An arginine, with its greasy stem and charged tip, stands on a helix beside an exposed strand of the target, 2-amino-4-hydroxy-6-hydroxymethyldihydropteridine pyrophosphokinase from a Planctomycetota bacterium. All structures and binding outcomes here are computed, and none has been checked by experiment.

Target sequence: MAGTPLGVFARSAALTEAFLALGANLGDRAQQLRQSLVALAERGVRITAVSRFHSTAPVGGPCQPDYLNAVARVETSQAPLSLLATCLQIERQLGRERSVRNGPRTCDLDLLWYGGRSVREPQLTVPHPRFRERRFVLAPWAELVPRLRVDGQSVSEHLAALD

Starting minibinder: MKKKLSLIASNKAGVSEIYLIQGLKSEKELEKGVKFFKKEGFKVEVFKNIEESHKKLLKIFKKTSKMNSEEYEKYADEVDKQ

A model of the two together, with the target as the first chain:
């Protein structure tokens, strides 16, 4: 939403702003995204914006179903590794068949950005290490915060660089 | 004493493209936000405090999360007729 008169989302002093990428490519994909949003909220992650749901072809060919992707702006008191654990719990809750090892996952939640901080842990890199390569992340992210600067460029500039 | 004003702007009455704007300090700021989102085609609901807007948003998420896509589109169409 370019040009909004409010420009910047307000936030609670006790909460940290973060952005999550949401994706689903199996079953009722829109329902999976909606269920992911409820699961986040029920675990105390406050959702303050959700982009449109974008249908995107998989990179590298037509052999996979199209993804449905979105970005959510959230506020949370959870530290980055705790938020990652929350995302993993939701993925397990919504996606995995328990009797089949390596069964298909119906949703993905990725931590894109957390409070403007860099996180470098074995299980978590923030900003997300592949965000620059992914139109399906950058397009919905730019809908919410086109002017947010990440690694020296705005989200809109990152999106434009993919052309 | 004073509560922070907030609004929810949503497209198609659902969770696809929704904005919760909070921390608005005055009626003047609220009016600007309402005007902007309505001009952009959103439905806008205003709230006198942040807690009520978050409660409403969670209620919307819970309701629509139980719908398959066909049920959701029917629900969204009915809300848009309001």

That arginine is the target's Arg34. The binder meets it with loop and helix residues, while its second strand pairs with the target around Thr48 and Val50. Each candidate mutates the incumbent, the best binder so far.

## Candidate 1

Problem: Val15, in a binder loop, rests against the target's Arg34. Is the Val15→Trp variant predicted to bind more strongly than the incumbent?

Solution: No, far more weakly. No reliable binding arrangement emerges, perhaps because the bulky indole cannot fit where valine sits.

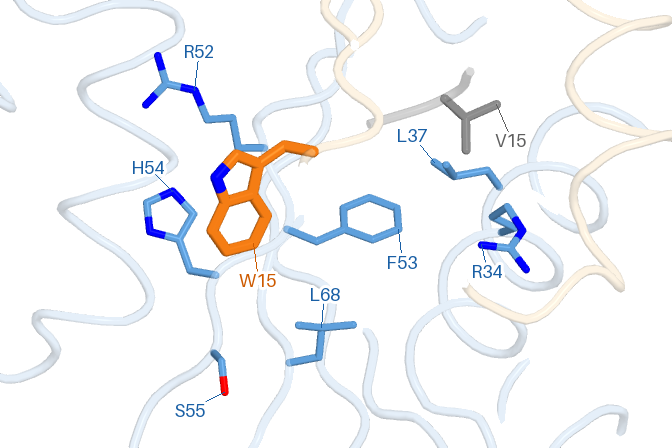
Val15→Trp overlaid on the incumbent's pose near target Arg34 and Phe53, with the old side chain gray, the new one orange and target residues blue. Here and below, any dashes link polar atoms that lie close in one sampled model; the description keeps to bonds found in a majority of the models.

## Candidate 2

Problem: Gln22, on the binder's second strand, touches target Ala10 and hydrogen-bonds to its backbone and to Glu75. What does Gln22→Lys do to predicted affinity?

Solution: It raises it, and this candidate becomes the incumbent. Lys22 forms a salt bridge with Glu75, as binder Glu51 does with target Arg46. These charge pairs plausibly outweigh lost packing against the target's Met1, Thr4 and Phe9.

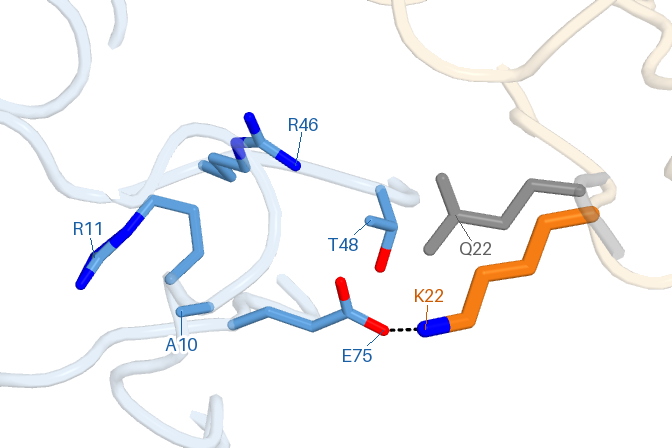
Gln22→Lys with target Ala10, Arg46 and Glu75.

## Candidate 3

Problem: Leu20, on the same strand, lies against target Thr48, and its backbone hydrogen-bonds to Thr48 and Arg73. Does Leu20→Ala help or hurt modelled binding?

Solution: It hurts badly. Ala20 only grazes Thr48 and Ala49, and those hydrogen bonds disappear. A methyl group is probably too small to hold the strand in place.

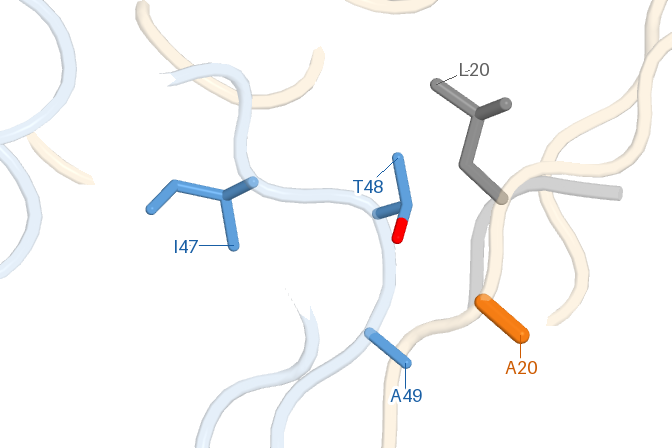
Leu20→Ala with target Ile47, Thr48 and Ala49.

## Candidate 4

Problem: Tyr72, on the binder's third helix, leans on target Arg34. How would you rate Tyr72→Lys for predicted binding?

Solution: Very harmful, most likely. The binder finds no convincing placement. Lysine removes a flat ring suited to lying against arginine and may add charge repulsion.

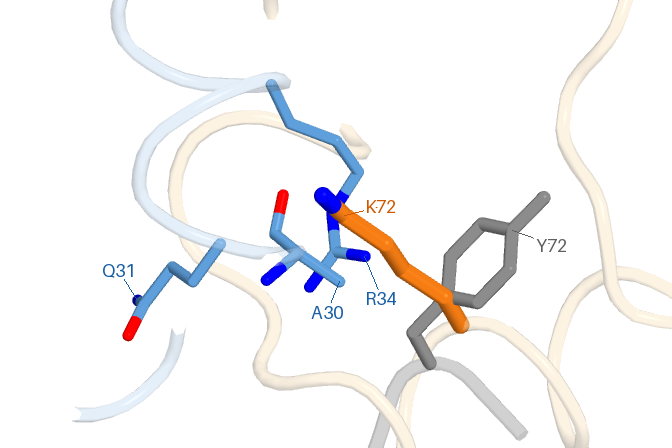
Tyr72→Lys overlaid on the incumbent's pose near target Ala30, Gln31 and Arg34.

## Candidate 5

Problem: Met67, in the loop before that helix, hydrogen-bonds through its backbone to target Gln31 and Arg34. What would you expect Met67→Trp to do to binding strength?

Solution: Probably weaken it greatly. Trp67 keeps the bond to Gln31 but loses the one to Arg34. A rigid ring may distort a loop that accommodates flexible methionine.

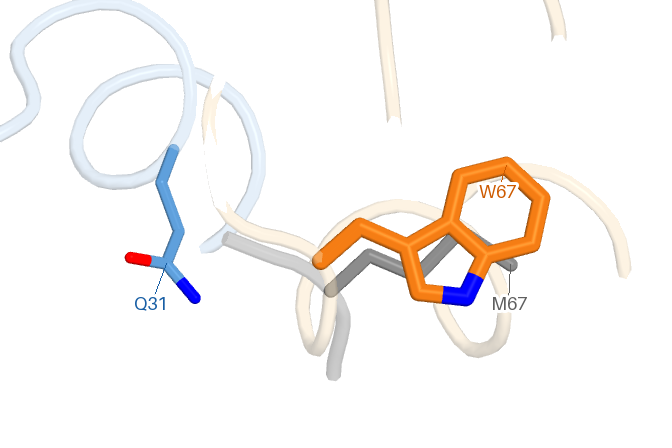
Met67→Trp with target Gln31.

## Candidate 6

Problem: Ile18, on the binder's second strand, touches target Val50 and pairs with it backbone to backbone. Is Ile18→Trp predicted to bind more strongly than the incumbent?

Solution: No, much more weakly, with no dependable model of the complex. Branched isoleucine suits a strand, and tryptophan may crowd the pairing.

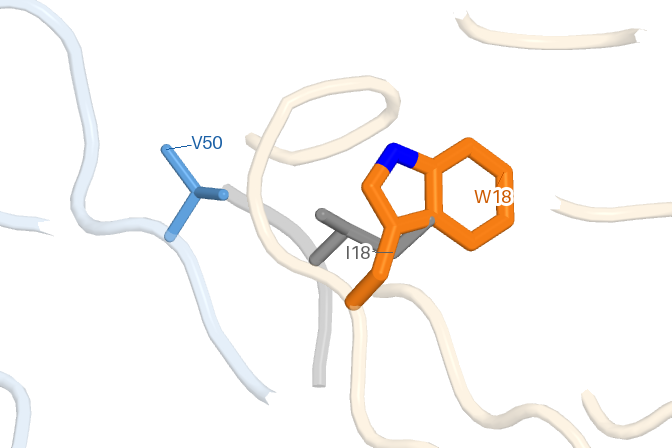
Ile18→Trp with target Val50.

## Candidate 7

Problem: Phe61, on the binder's second helix, nestles against target Leu37, Val38 and Ile47. What does Phe61→His do to computed affinity?

Solution: It reduces it sharply. His61 merely brushes those residues, and binder Ser16 loses its hold on target Phe53. A smaller, polar ring is presumably a poor match for this hydrophobic patch.

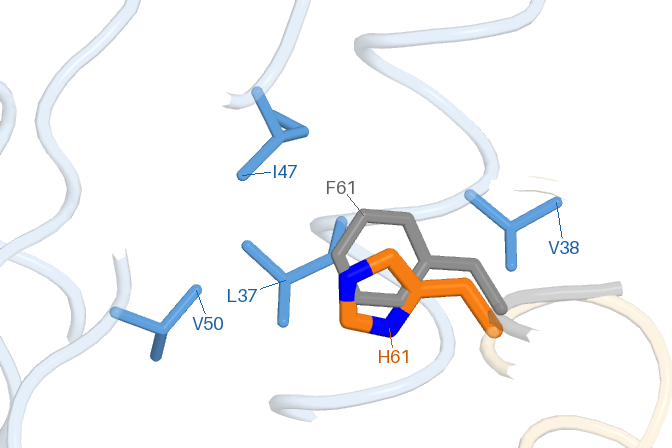
Phe61→His with target Leu37, Val38, Ile47 and Val50.

## Candidate 8

Problem: The incumbent's Tyr72 still rests on target Arg34. Does Tyr72→Phe help or hurt predicted binding?

Solution: It hurts greatly. Yet Phe72 still lies against Arg34, and binder Ser65 gains a backbone hydrogen bond to target Gln35. The contacts leave the loss unexplained, though both replacements at this position lack tyrosine's hydroxyl.

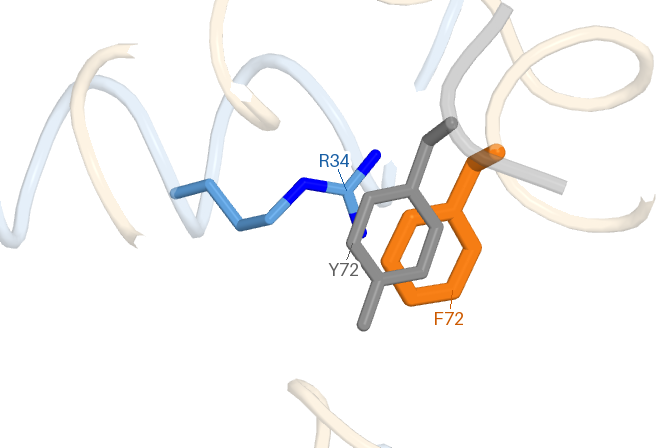
Tyr72→Phe with target Arg34.

## Candidate 9

Problem: The backbone of binder Met67 bonds to target Gln31 and Arg34. How would you rate Met67→Ser for modelled binding?

Solution: Strongly harmful, most likely. Ser67 loses these bonds and only skims target Asp28. The binder shifts, gaining contacts with the target's Ala30, Val38 and Ile47 but loosening at Asp28, Gln35 and Phe53. Methionine's side chain may be needed to position the loop.

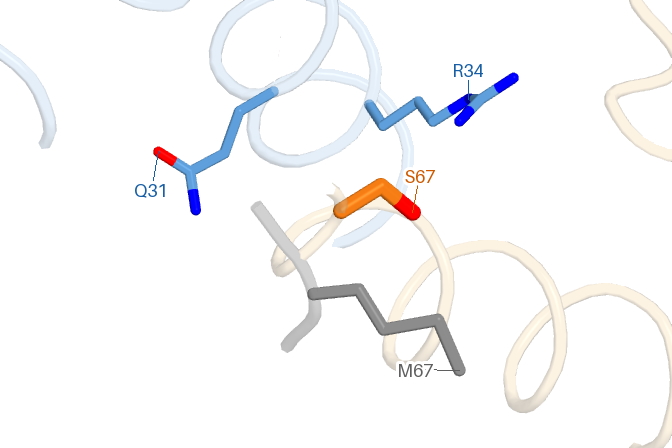
Met67→Ser with target Gln31 and Arg34.

## Candidate 10

Problem: Binder Met67 again holds its backbone to target Gln31 and Arg34. What would you expect Met67→Glu to do to binding strength?

Solution: Probably weaken it severely, as no trustworthy arrangement is found. An acid near Arg34 looks attractive, but the loop may depend on a flexible, nonpolar side chain here.

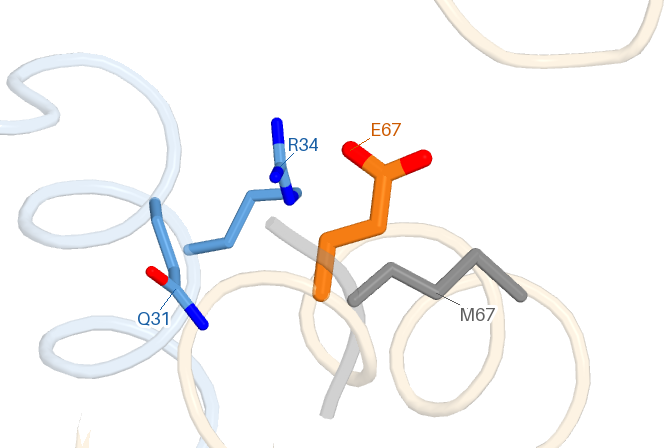
Met67→Glu overlaid on the incumbent's pose near target Gln31 and Arg34.

## Candidate 11

Problem: Binder Leu20 touches target Thr48 and makes backbone hydrogen bonds to Thr48 and Arg73. Is Leu20→Phe predicted to bind more strongly than the incumbent?

Solution: Yes, and it becomes the incumbent, carrying Lys22 along. Phe20 gives up those bonds and settles against target Ala49 and Leu144, where a larger hydrophobic group probably fits well. The strand pairing appears to slide by a residue, with binder Tyr19 now opposite Val50 and Ile21 opposite Thr48. Binder Ser65 gains a hydrogen bond to target Gln35, while Ser69 loses one to Asp28.

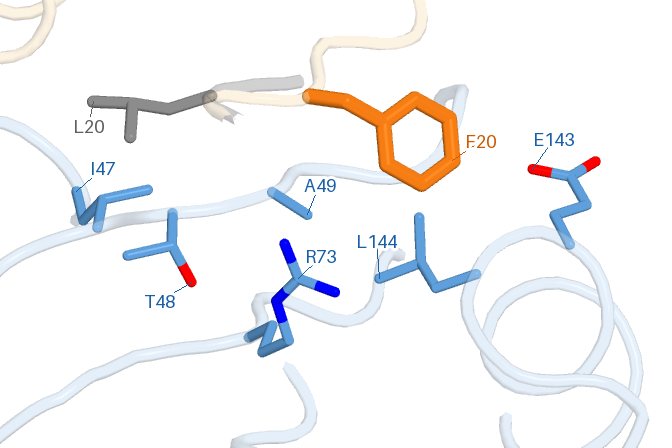
Leu20→Phe with target Thr48, Ala49, Arg73 and Leu144.

## Candidate 12

Problem: In this incumbent, Lys22 has no persistent contact with the target. What does Lys22→Glu do to predicted affinity?

Solution: It reduces it, even though Glu22 forms a salt bridge with target Arg73. The contacts do not account for this. Since lysine also outperforms glutamine here, the surroundings may favor positive charge.

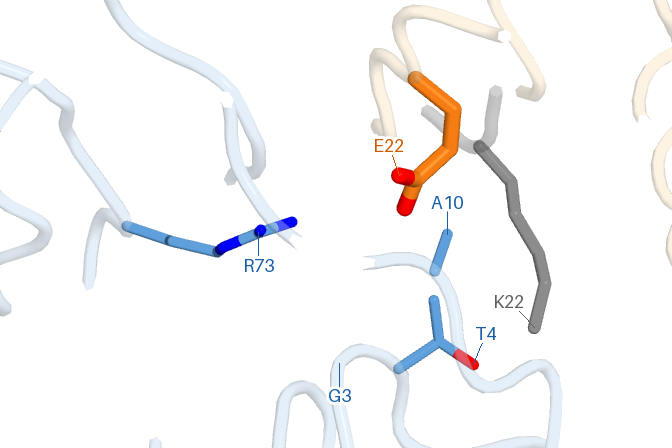
Lys22→Glu with target Ala10 and Arg73.

## Candidate 13

Problem: Ser65, on the binder's second helix, sits against target Arg34 and Gln35, and its backbone hydrogen-bonds to Gln31 and Gln35. Does Ser65→Thr help or hurt computed binding?

Solution: It hurts. Thr65 loses the hydrogen bonds and makes only glancing contact with those residues and Val38. The added methyl probably keeps the two helices from approaching closely.

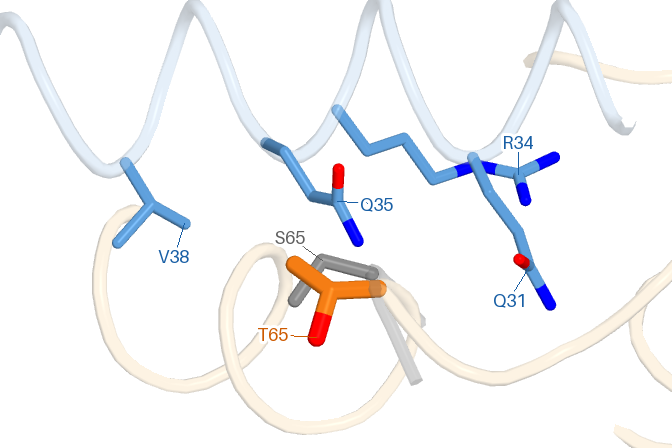
Ser65→Thr with target Gln31, Arg34, Gln35 and Val38.

## Candidate 14

Problem: Binder Met67 now hydrogen-bonds through its backbone to target Gln31 alone. How would you rate Met67→Thr for predicted binding?

Solution: Very harmful, most likely. Thr67 makes no lasting contact, binder Val15 and Ser65 lose interactions with target Arg34, and Ser65 loses its bond to Gln35. New packing by binder Tyr19 and Phe61 does not compensate. Like the other replacements, threonine may fail to support the loop's shape.

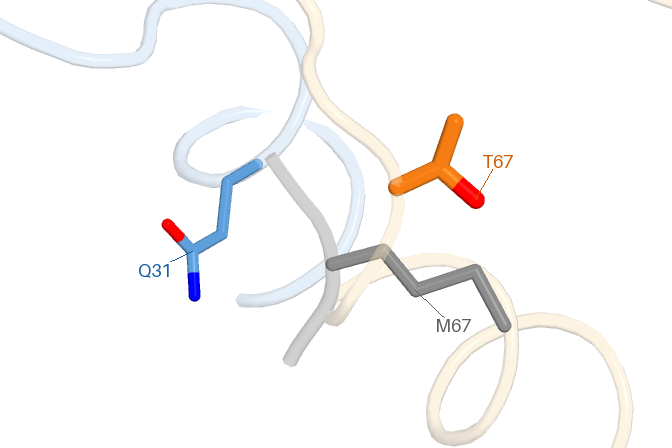
Met67→Thr with target Gln31.

## Candidate 15

Problem: Tyr19, on the binder's second strand, pairs through its backbone with target Val50. What would you expect Tyr19→Leu to do to binding strength?

Solution: Probably weaken it considerably. Leu19 keeps the pairing and adds packing against Val50. However, binder Ala13 leaves target Arg52, and Val15 and Ser16 lose hydrogen bonds to Arg34 and Phe53. Tyrosine may help hold that neighboring turn in position.

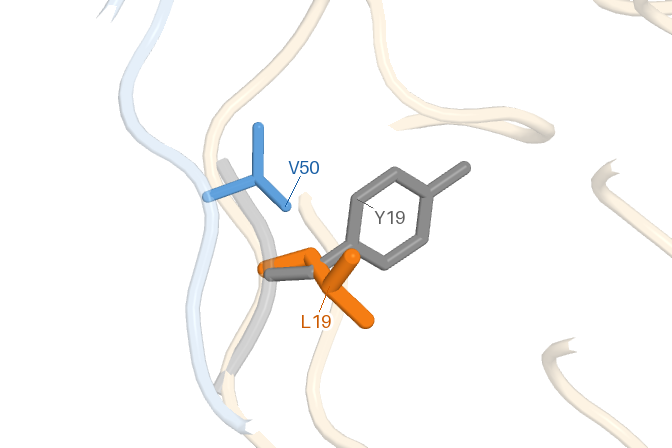
Tyr19→Leu with target Val50.

## Candidate 16

Problem: Binder Phe20 lies against target Ala49 and Leu144. Is Phe20→His predicted to bind more strongly than the incumbent?

Solution: No, far more weakly, and no credible complex results. Together with alanine, leucine and phenylalanine, this suggests that the position needs both bulk and hydrophobicity, which a polar ring cannot supply.

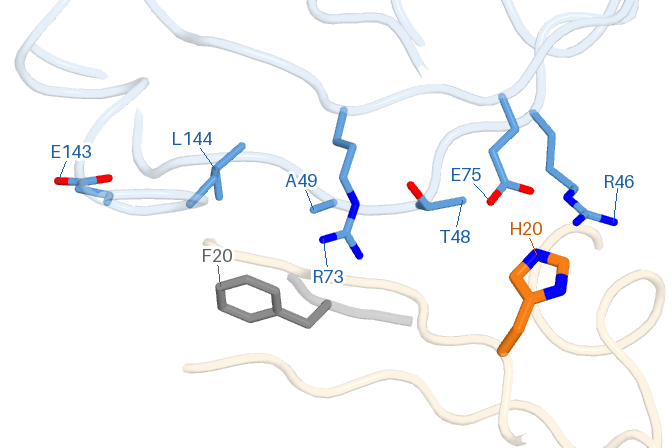
Phe20→His overlaid on the incumbent's pose near target Ala49, Arg73 and Leu144.

## What the target wants

The best design is candidate 11, carrying Leu20→Phe/Gln22→Lys. It is predicted to bind far better than the starting design, and its interface is modelled with confidence.

Final sequence: MKKKLSLIASNKAGVSEIYFIKGLKSEKELEKGVKFFKKEGFKVEVFKNIEESHKKLLKIFKKTSKMNSEEYEKYADEVDKQ

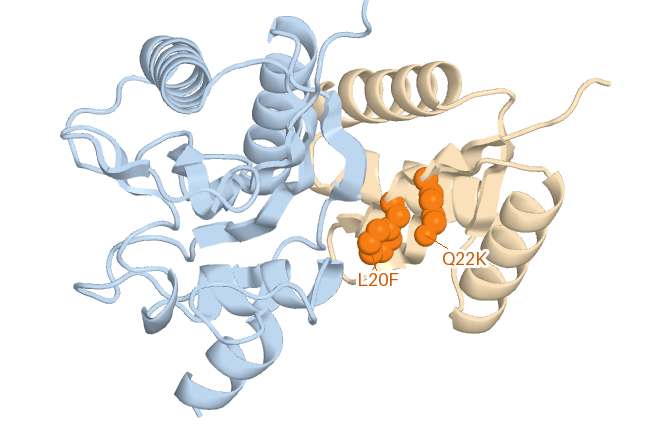
The whole final complex, with the target pale blue, the binder pale orange and the side chains that differ from the start as orange spheres.

The predictions favor a binder strand paired with the target's Thr48 and Val50, flanked by large hydrophobic side chains: binder Phe20 against Ala49 and Leu144, and Phe61 against Leu37, Ile47 and Val50. Along that strand they prefer Ile18 to tryptophan, Tyr19 to leucine, and lysine at position 22, although its salt bridge does not persist. Binder Ser16 against target Phe53 and the salt bridge from Lys62 to target Glu42 also belong to the interface, but neither is varied.

Around the target's Gln31, Arg34 and Gln35, the predictions favor a close fit built largely on backbone hydrogen bonds, with compact Val15, small Ser65, flexible Met67 and the complete Tyr72 side chain, hydroxyl included. They argue against polar rings at binder positions 20 and 61, a tiny residue at 20, added bulk at 15, 18 or 65, and every tested replacement of Met67 or Tyr72. Even a residue that meets the target only through its backbone can need a particular side chain.